# A nanobody against an Archangiaceae immunity protein domain

The target was an immunity protein 52 domain-containing protein from Archangiaceae, and the sequence used may be a single domain of it.

Target sequence: MTTPVLVNVLKAMVLAWDPVFGVVASDELRWALRPERDPRGFAGWLTYVARARGDVPPLPPPVRAEQVEDKGSVMVLAPERLSASNPEHLALGRRVQEALDAKGLLRPVLS

The site was mostly hydrophobic. It comprised a helical face (L6, V9, L10, M13, W17), a short loop (D18, P19), a strand (V20 to V24) and the C-terminal tail (V109 to S111).

Starting nanobody: QVQLQESGGGLVQAGGSLRLSCAASERTSSIYSMGWFRQAPGREREFLAQIRWSDGSTYYAESVKDRTTISRDNAKNTVYLEMNNLNADDTGIYFCAALIARRGPFYVAREYWGQGTQVTVSS

Backbone model:
Amino acid sequence: MTTPVLVNVLKAMVLAWDPVFGVVASDELRWALRPERDPRGFAGWLTYVARARGDVPPLPPPVRAEQVEDKGSVMVLAPERLSASNPEHLALGRRVQEALDAKGLLRPVLS
Amino acid sequence: QVQLQESGGGLVQAGGSLRLSCAASERTSSIYSMGWFRQAPGREREFLAQIRWSDGSTYYAESVKDRTTISRDNAKNTVYLEMNNLNADDTGIYFCAALIARRGPFYVAREYWGQGTQVTVSS
Repeated sequence: MTTPVLVNVLKAMVLAWDPVFGVVASDELRWALRPERDPRGFAGWLTYVARARGDVPPLPPPVRAEQVEDKGSVMVLAPERLSASNPEHLALGRRVQEALDAKGLLRPVLS
Repeated sequence: QVQLQESGGGLVQAGGSLRLSCAASERTSSIYSMGWFRQAPGREREFLAQIRWSDGSTYYAESVKDRTTISRDNAKNTVYLEMNNLNADDTGIYFCAALIARRGPFYVAREYWGQGTQVTVSS
């Protein structure tokens, strides 16, 4: 499944189910970016945040943000799937995660 | 669609205890966590306690942790809140909330909220 197709499927899920958060990432990436004990969310390869949580800040290249009607934003961190074995992917994920954390967008759900 | 039904509210004397329950209509293993919030008149909604469904881990607001217990009945998709040594500041509407998560090609989560149950603490 290509990246544009995955993004469109995620958008369809957002429209149908109205989630507050969504992510596409391997387990290895999740573990690398956020310790198990940390209750905050993490920035995955595809990351969705509902508008009610706040506005998405400017993000570094190559990150693209796409709106899903008035529901929220889908962030595509790179055109290729992020891998925990790629140091550049990890660095990008950490930068995006820091930017989202600074705006409270990844605060624990139900808070 | 998940529906949450709170019960156990009402009038309680100062120094007493409350025990609330909340059942989720959904019987799937989709529940990620459930928790309790409250709202006093004219105030913002306040987090009280949350329990993670997978392992039963609990998290409490610092202001109430010494007198509050959250627990669950996993088979019934029900969460409970006990709070002791009540005072007038505990008066308010108590809300149950659930985080439902779906796994698949995507991980997505959605919040559901109950209608709330009134708790009034009298002297």

Residues are numbered sequentially along each chain, with no antibody scheme. All structures and effects on binding described here were computed, and none was measured. Each variant was made from the best design so far, called the reference, and compared with it.

## CDR3 along the target's tail and strand

L99Y, in CDR3, left predicted affinity about the same. Leucine had rested against target V109 and L110, whereas tyrosine kept only V109. Elsewhere, binder R52 gained hydrogen bonds to the backbone of target E36 and R37 while some packing was lost, so the changes may have offset each other. The starting design remained the reference.

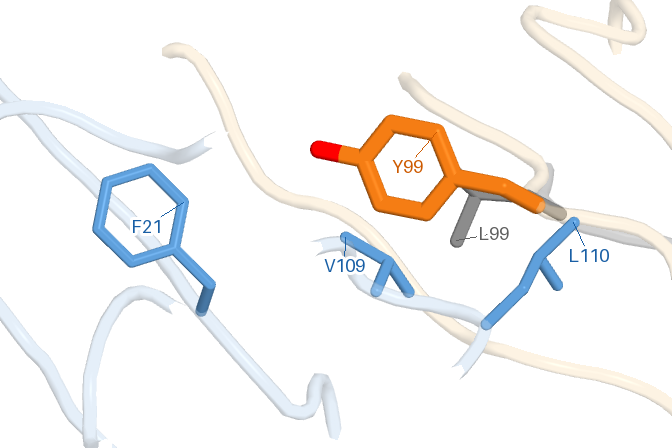
L99Y, with the old side chain in gray, the new one in orange, and target F21, V109 and L110 in blue. These views use one predicted model apiece and draw its polar contacts as dashes; only those that persist from model to model count as bonds in the text.

The CDR3 pair L99I/I100V also scored level with the reference. Isoleucine took over leucine's contacts with target V109 and L110, and the new valine still met target W17. These aliphatic exchanges preserved the packing without extending it, and neither was kept.

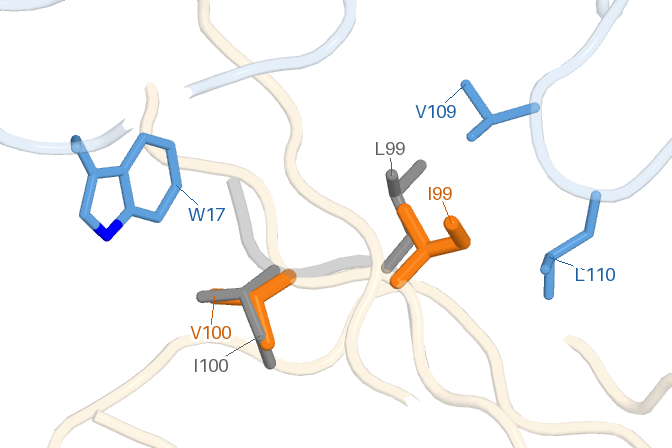
L99I/I100V beside target W17, V109 and L110.

F106Y/Y107K/R110H/Y112T, all in CDR3, came out behind in the prediction. In the reference, F106 lay against target L6, V9, L10 and V24, Y107 against target F21 and V23, and R110 hydrogen-bonded to the backbone of target W17, a residue that Y112 only grazed. The variant could not be placed reliably. With several contacts altered at once, no single mutation could be blamed.

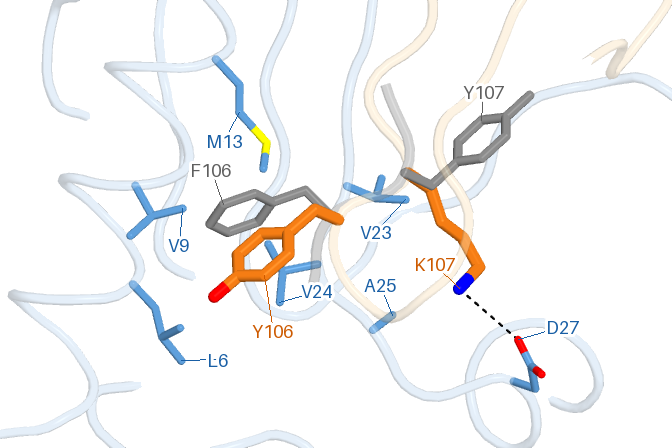
F106Y/Y107K with target L6, V9, M13, V23, V24 and D27.

Y107R gave a predicted gain and became the reference. Arginine gave up tyrosine's packing against target F21 but retained both the backbone hydrogen bond and the packing with V23. It also hydrogen-bonded to the backbone of target A25 and formed a salt bridge with D27. These polar contacts plausibly outweighed the lost packing and the nearby positive charge of target R30.

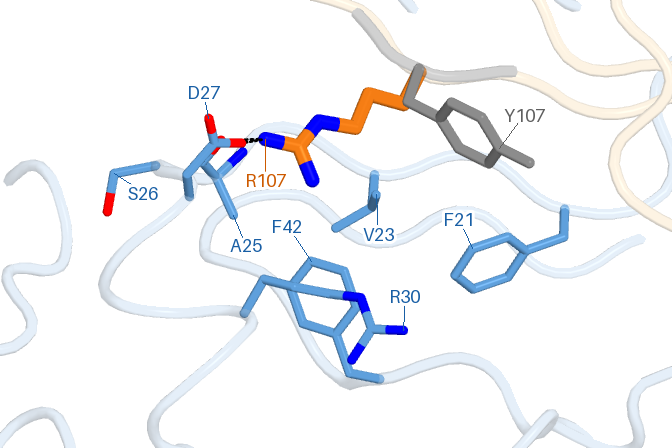
Y107R with target F21, V23, A25, D27 and R30.

## CDR2 and the CDR3 contacts with helix and tail

With R52H, in CDR2, predicted affinity was essentially unchanged. Arginine had bonded to the backbone of target E36 and D38 and leaned on R37, but it sat near the like-charged R30. Histidine exchanged all of this for contact with target P39, suggesting that the arginine contributed little on balance. The mutation was not retained.

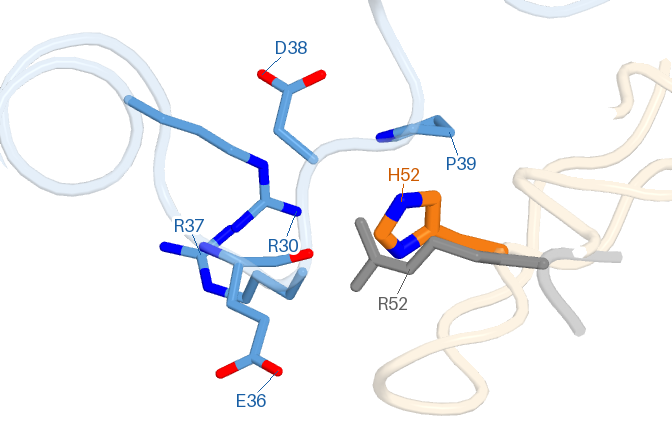
R52H near target R30 and E36 to P39.

Q50I/R52W/R102T/E111V, spread over CDR2 and CDR3, came out about even and was set aside. I50 met target L110 in place of glutamine's contacts with P108 and V109, and W52 lay against target P39. T102 still touched target W17, and V111 kept glutamate's packing against target V20 and L110. Binder R107 lost its salt bridge, so either that bond was dispensable or other changes compensated.

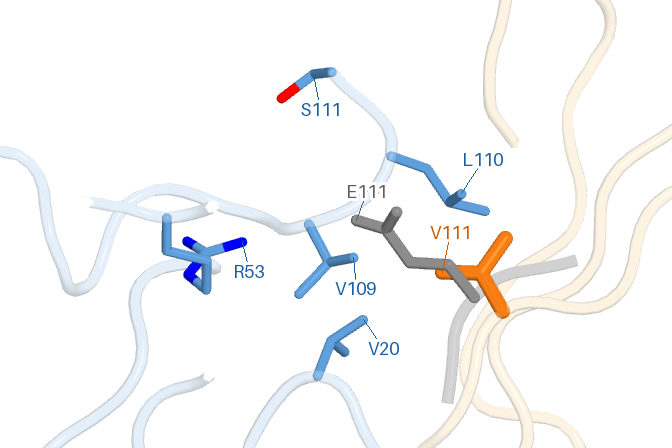
E111V with target V20, R53, V109, L110 and S111.

R52K/F106D was expected to be a far weaker binder. The model found no dependable placement for it. Since binder position 52 had already accepted quite different residues, F106D was the likelier cause. The phenylalanine had nestled among target L6, V9, L10, M13 and V24, where an aspartate would have to shed water with no positive charge to pair with.

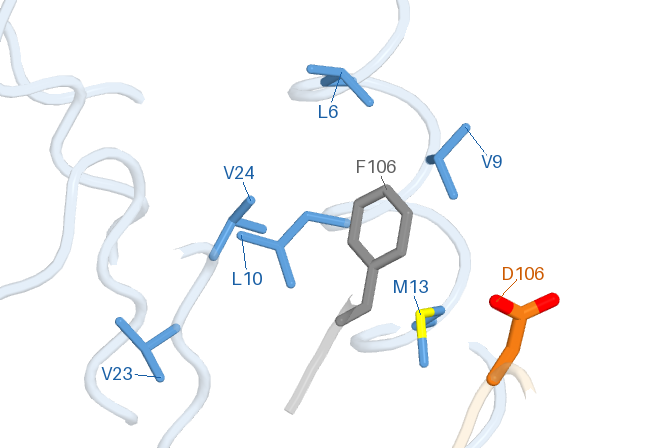
F106D, overlaid on the reference pose, among target L6, V9, L10, M13 and V24.

Q50F/E111M produced a large predicted loss. Both original residues had met the target's tail: Q50 bonded to the backbone of target V109, and E111 touched target L110 as well as V20 on the strand. The variant's binding geometry was uncertain. Isoleucine and valine had been tolerated at these positions, so crowding by one or both larger side chains was a reasonable guess.

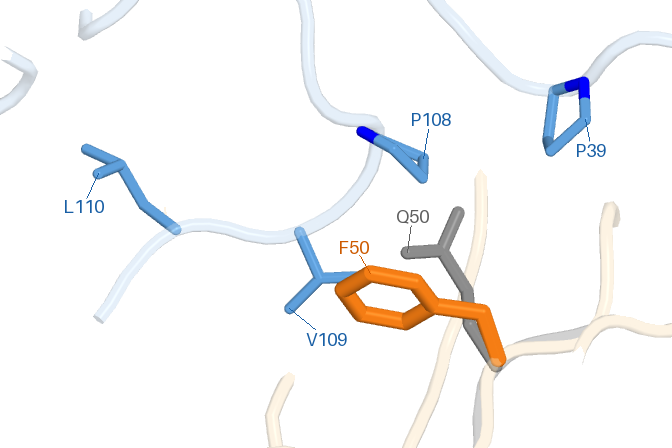
Q50F, superimposed on the reference pose, with target P39, P108, V109 and L110.

## The flanks and center of CDR3

L99R scored below the reference in the prediction. In this background, leucine only brushed target V20 and P108, while arginine lay against V109 and L110. Binder E111 lost its contact with target L110, although other packing appeared. The contacts alone did not explain the loss, but a charge beside the hydrophobic tail may have been costly in a way that tyrosine and isoleucine were not.

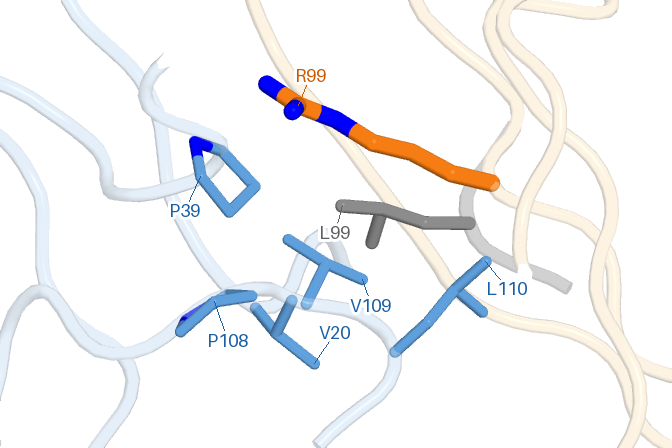
L99R with target V20, P108, V109 and L110.

Y112V, at the end of CDR3, made no appreciable difference to predicted binding and was not kept. Tyrosine had only skimmed target W17, and valine found no lasting partner, although binder I100 regained its contact with W17. Position 112 appeared to be peripheral.

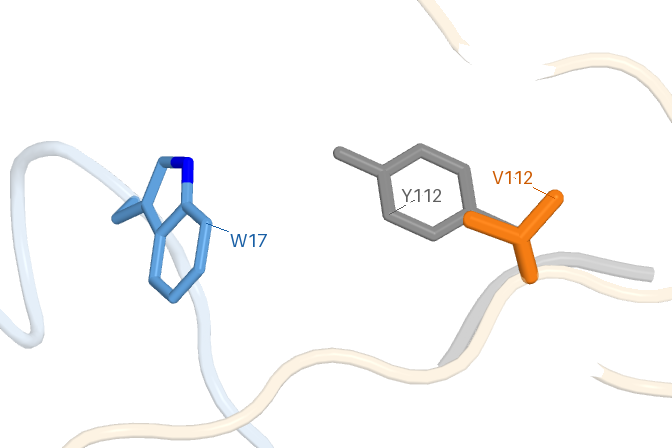
Y112V and target W17.

For R52S/V108I, the prediction was again a tie, leaving the reference in place. Serine gave up arginine's hydrogen bonds and scarcely reached target P39. In CDR3, valine had touched target M13, W17, P19 and G22, of which isoleucine kept only M13 and P19. The larger β-branched side chain thus brought no broader contact.

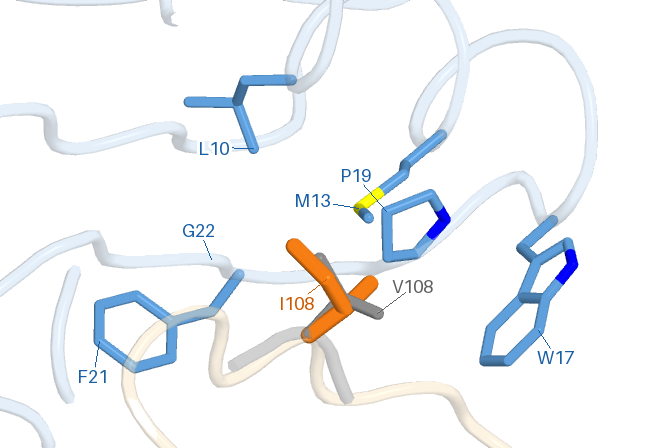
V108I with target M13, W17, P19 and G22.

R102S/E111F fell far behind in the prediction. R102 had rested on target W17 and E111 on target V20 and L110, but the variant yielded no trustworthy complex. Threonine and valine had been accepted at these positions, whereas both variants with a large hydrophobic residue at 111 fared badly. That suggested limited room there, although position 111 was never changed alone.

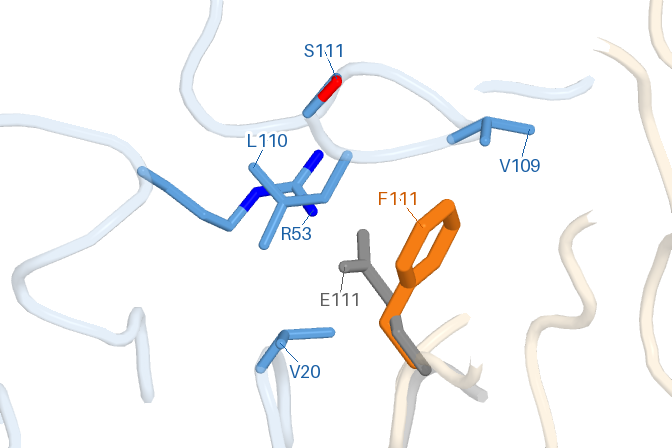
E111F, placed on the reference pose, with target V20, R53, V109 and L110.

Predicted affinity was higher with R107F/V108L, which became the reference. F107 preserved the backbone bond to target V23 and restored aromatic contact with F21, giving up the salt bridge to D27 but also moving one positive charge away from R30. Binder R103, however, now lay near that target arginine. L108 touched target M13, P19 and, unlike isoleucine, W17. A better hydrophobic fit was plausible, but the two contributions could not be separated.

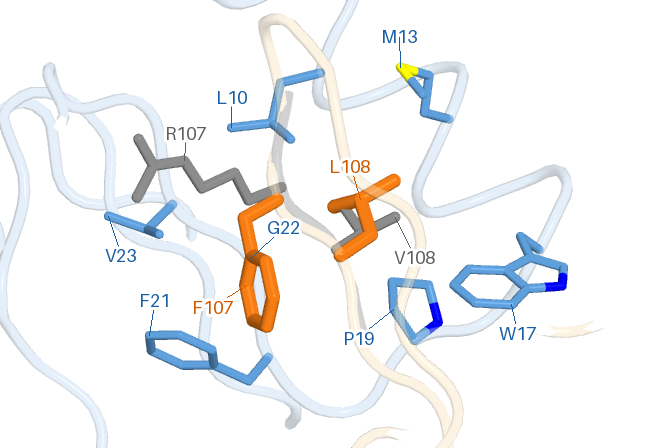
R107F/V108L with target M13, W17, P19, F21 and V23.

## Around the target's helix and adjoining strand

R52Y/R110Y brought a steep drop in predicted affinity. R52 had bonded to the backbone of target E36, while R110 lay along target W17, D18 and P19 and bonded to the W17 backbone. No convincing complex emerged for the variant. Given the tolerance of position 52, suspicion fell on R110Y. Arginine suits the exposed carbonyls at the end of a helix, and the earlier variant carrying histidine there had also lost ground.

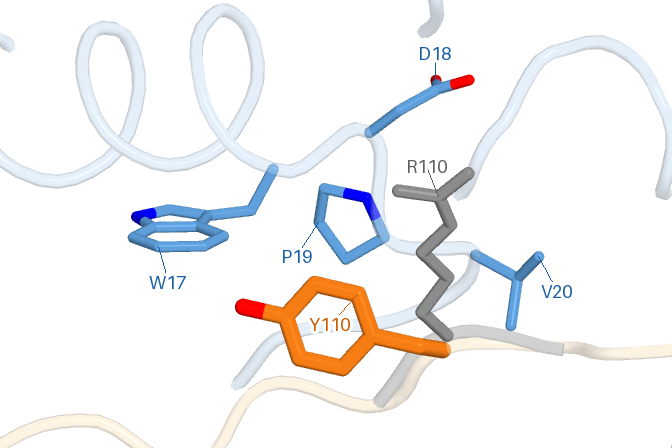
R110Y beside target W17, D18, P19 and V20.

A109L, in CDR3, was expected to be a stronger binder and was carried forward. Alanine had made backbone hydrogen bonds with target V20 and F21. Leucine kept them and added side-chain packing against F21. As the only mutation, it accounted for the gain, probably by covering hydrophobic surface from a position already held by the main chain.

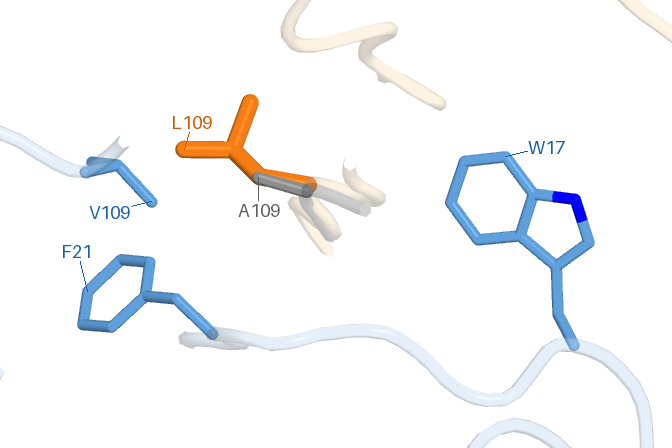
A109L with target W17, F21 and V109.

Y32D/S33A/S54D/P105L, spanning all three CDRs, came out ahead in the prediction and became the reference. Binder positions 32 and 54 had no persistent target contact before or after. A33 grazed target L110, and L105 added a light touch on target L6 to proline's marginal contacts with V23 and V24. The clearer changes were indirect: framework F47 gained packing against target L110, and binder Q50 bonded to the backbone of target V109 and L110. The tail may have been better seated, but no one mutation could be credited.

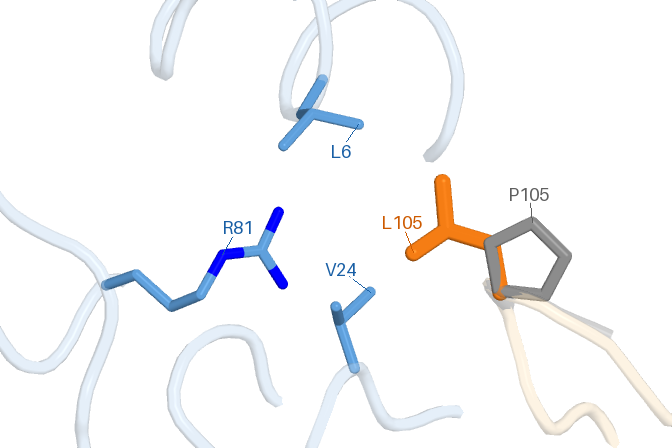
P105L with target L6, V24 and R81.

R102M, in CDR3, neither raised nor lowered predicted affinity noticeably and was not adopted. Methionine kept arginine's contact with target W17 and also reached M13. Neither the charge nor the extra packing seemed to matter much here.

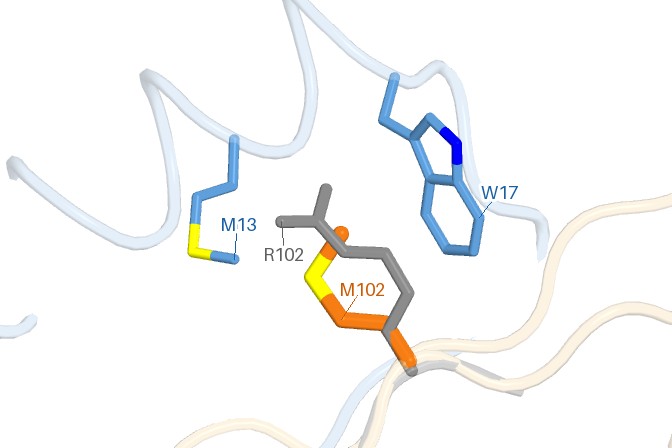
R102M beside target M13 and W17.

## The interface as a whole

The best design carried Y32D/S33A/S54D/P105L/Y107F/V108L/A109L. Its predicted affinity was far higher than that of the starting nanobody, and its interface was modelled with confidence.

Final sequence: QVQLQESGGGLVQAGGSLRLSCAASERTSSIDAMGWFRQAPGREREFLAQIRWDDGSTYYAESVKDRTTISRDNAKNTVYLEMNNLNADDTGIYFCAALIARRGLFFLLREYWGQGTQVTVSS

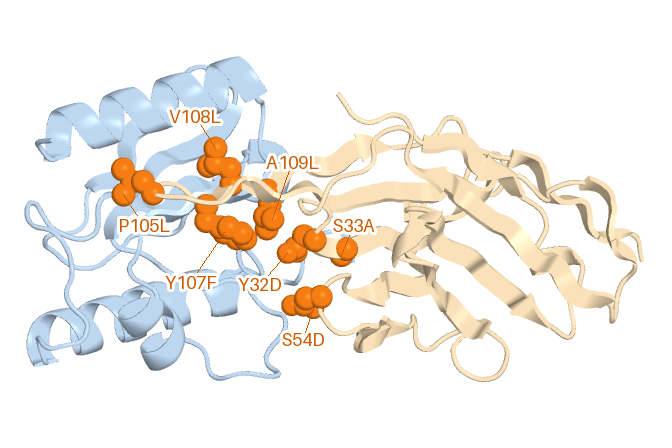
The final complex, with the target in pale blue, the binder in pale orange and side chains that differ from the start as orange spheres.

The predictions favored an interface carried by binder residues 106 to 110, with the main chain at 107 and 109 hydrogen-bonded to the target strand. The preferred side chains were phenylalanine at 106 against the hydrophobic helical face, leucine at 109 against target F21, and arginine at 110 to reach the backbone of target W17. At 107, arginine improved on tyrosine, and phenylalanine paired with leucine at 108 did better still.

A second patch held the target's tail through binder F37, F47, A97, L99 and E111, with Q50 supplying hydrogen bonds. Here the predictions favored an uncharged, largely hydrophobic residue at 99 and moderately sized ones at 50 and 111. Binder positions 52, 102 and 112 were more forgiving.

The predictions argued against arginine at 99. On the less direct evidence of combined mutations, they also disfavored a charge at 106, replacement of R110, and bulky hydrophobic side chains at 111 and perhaps 50.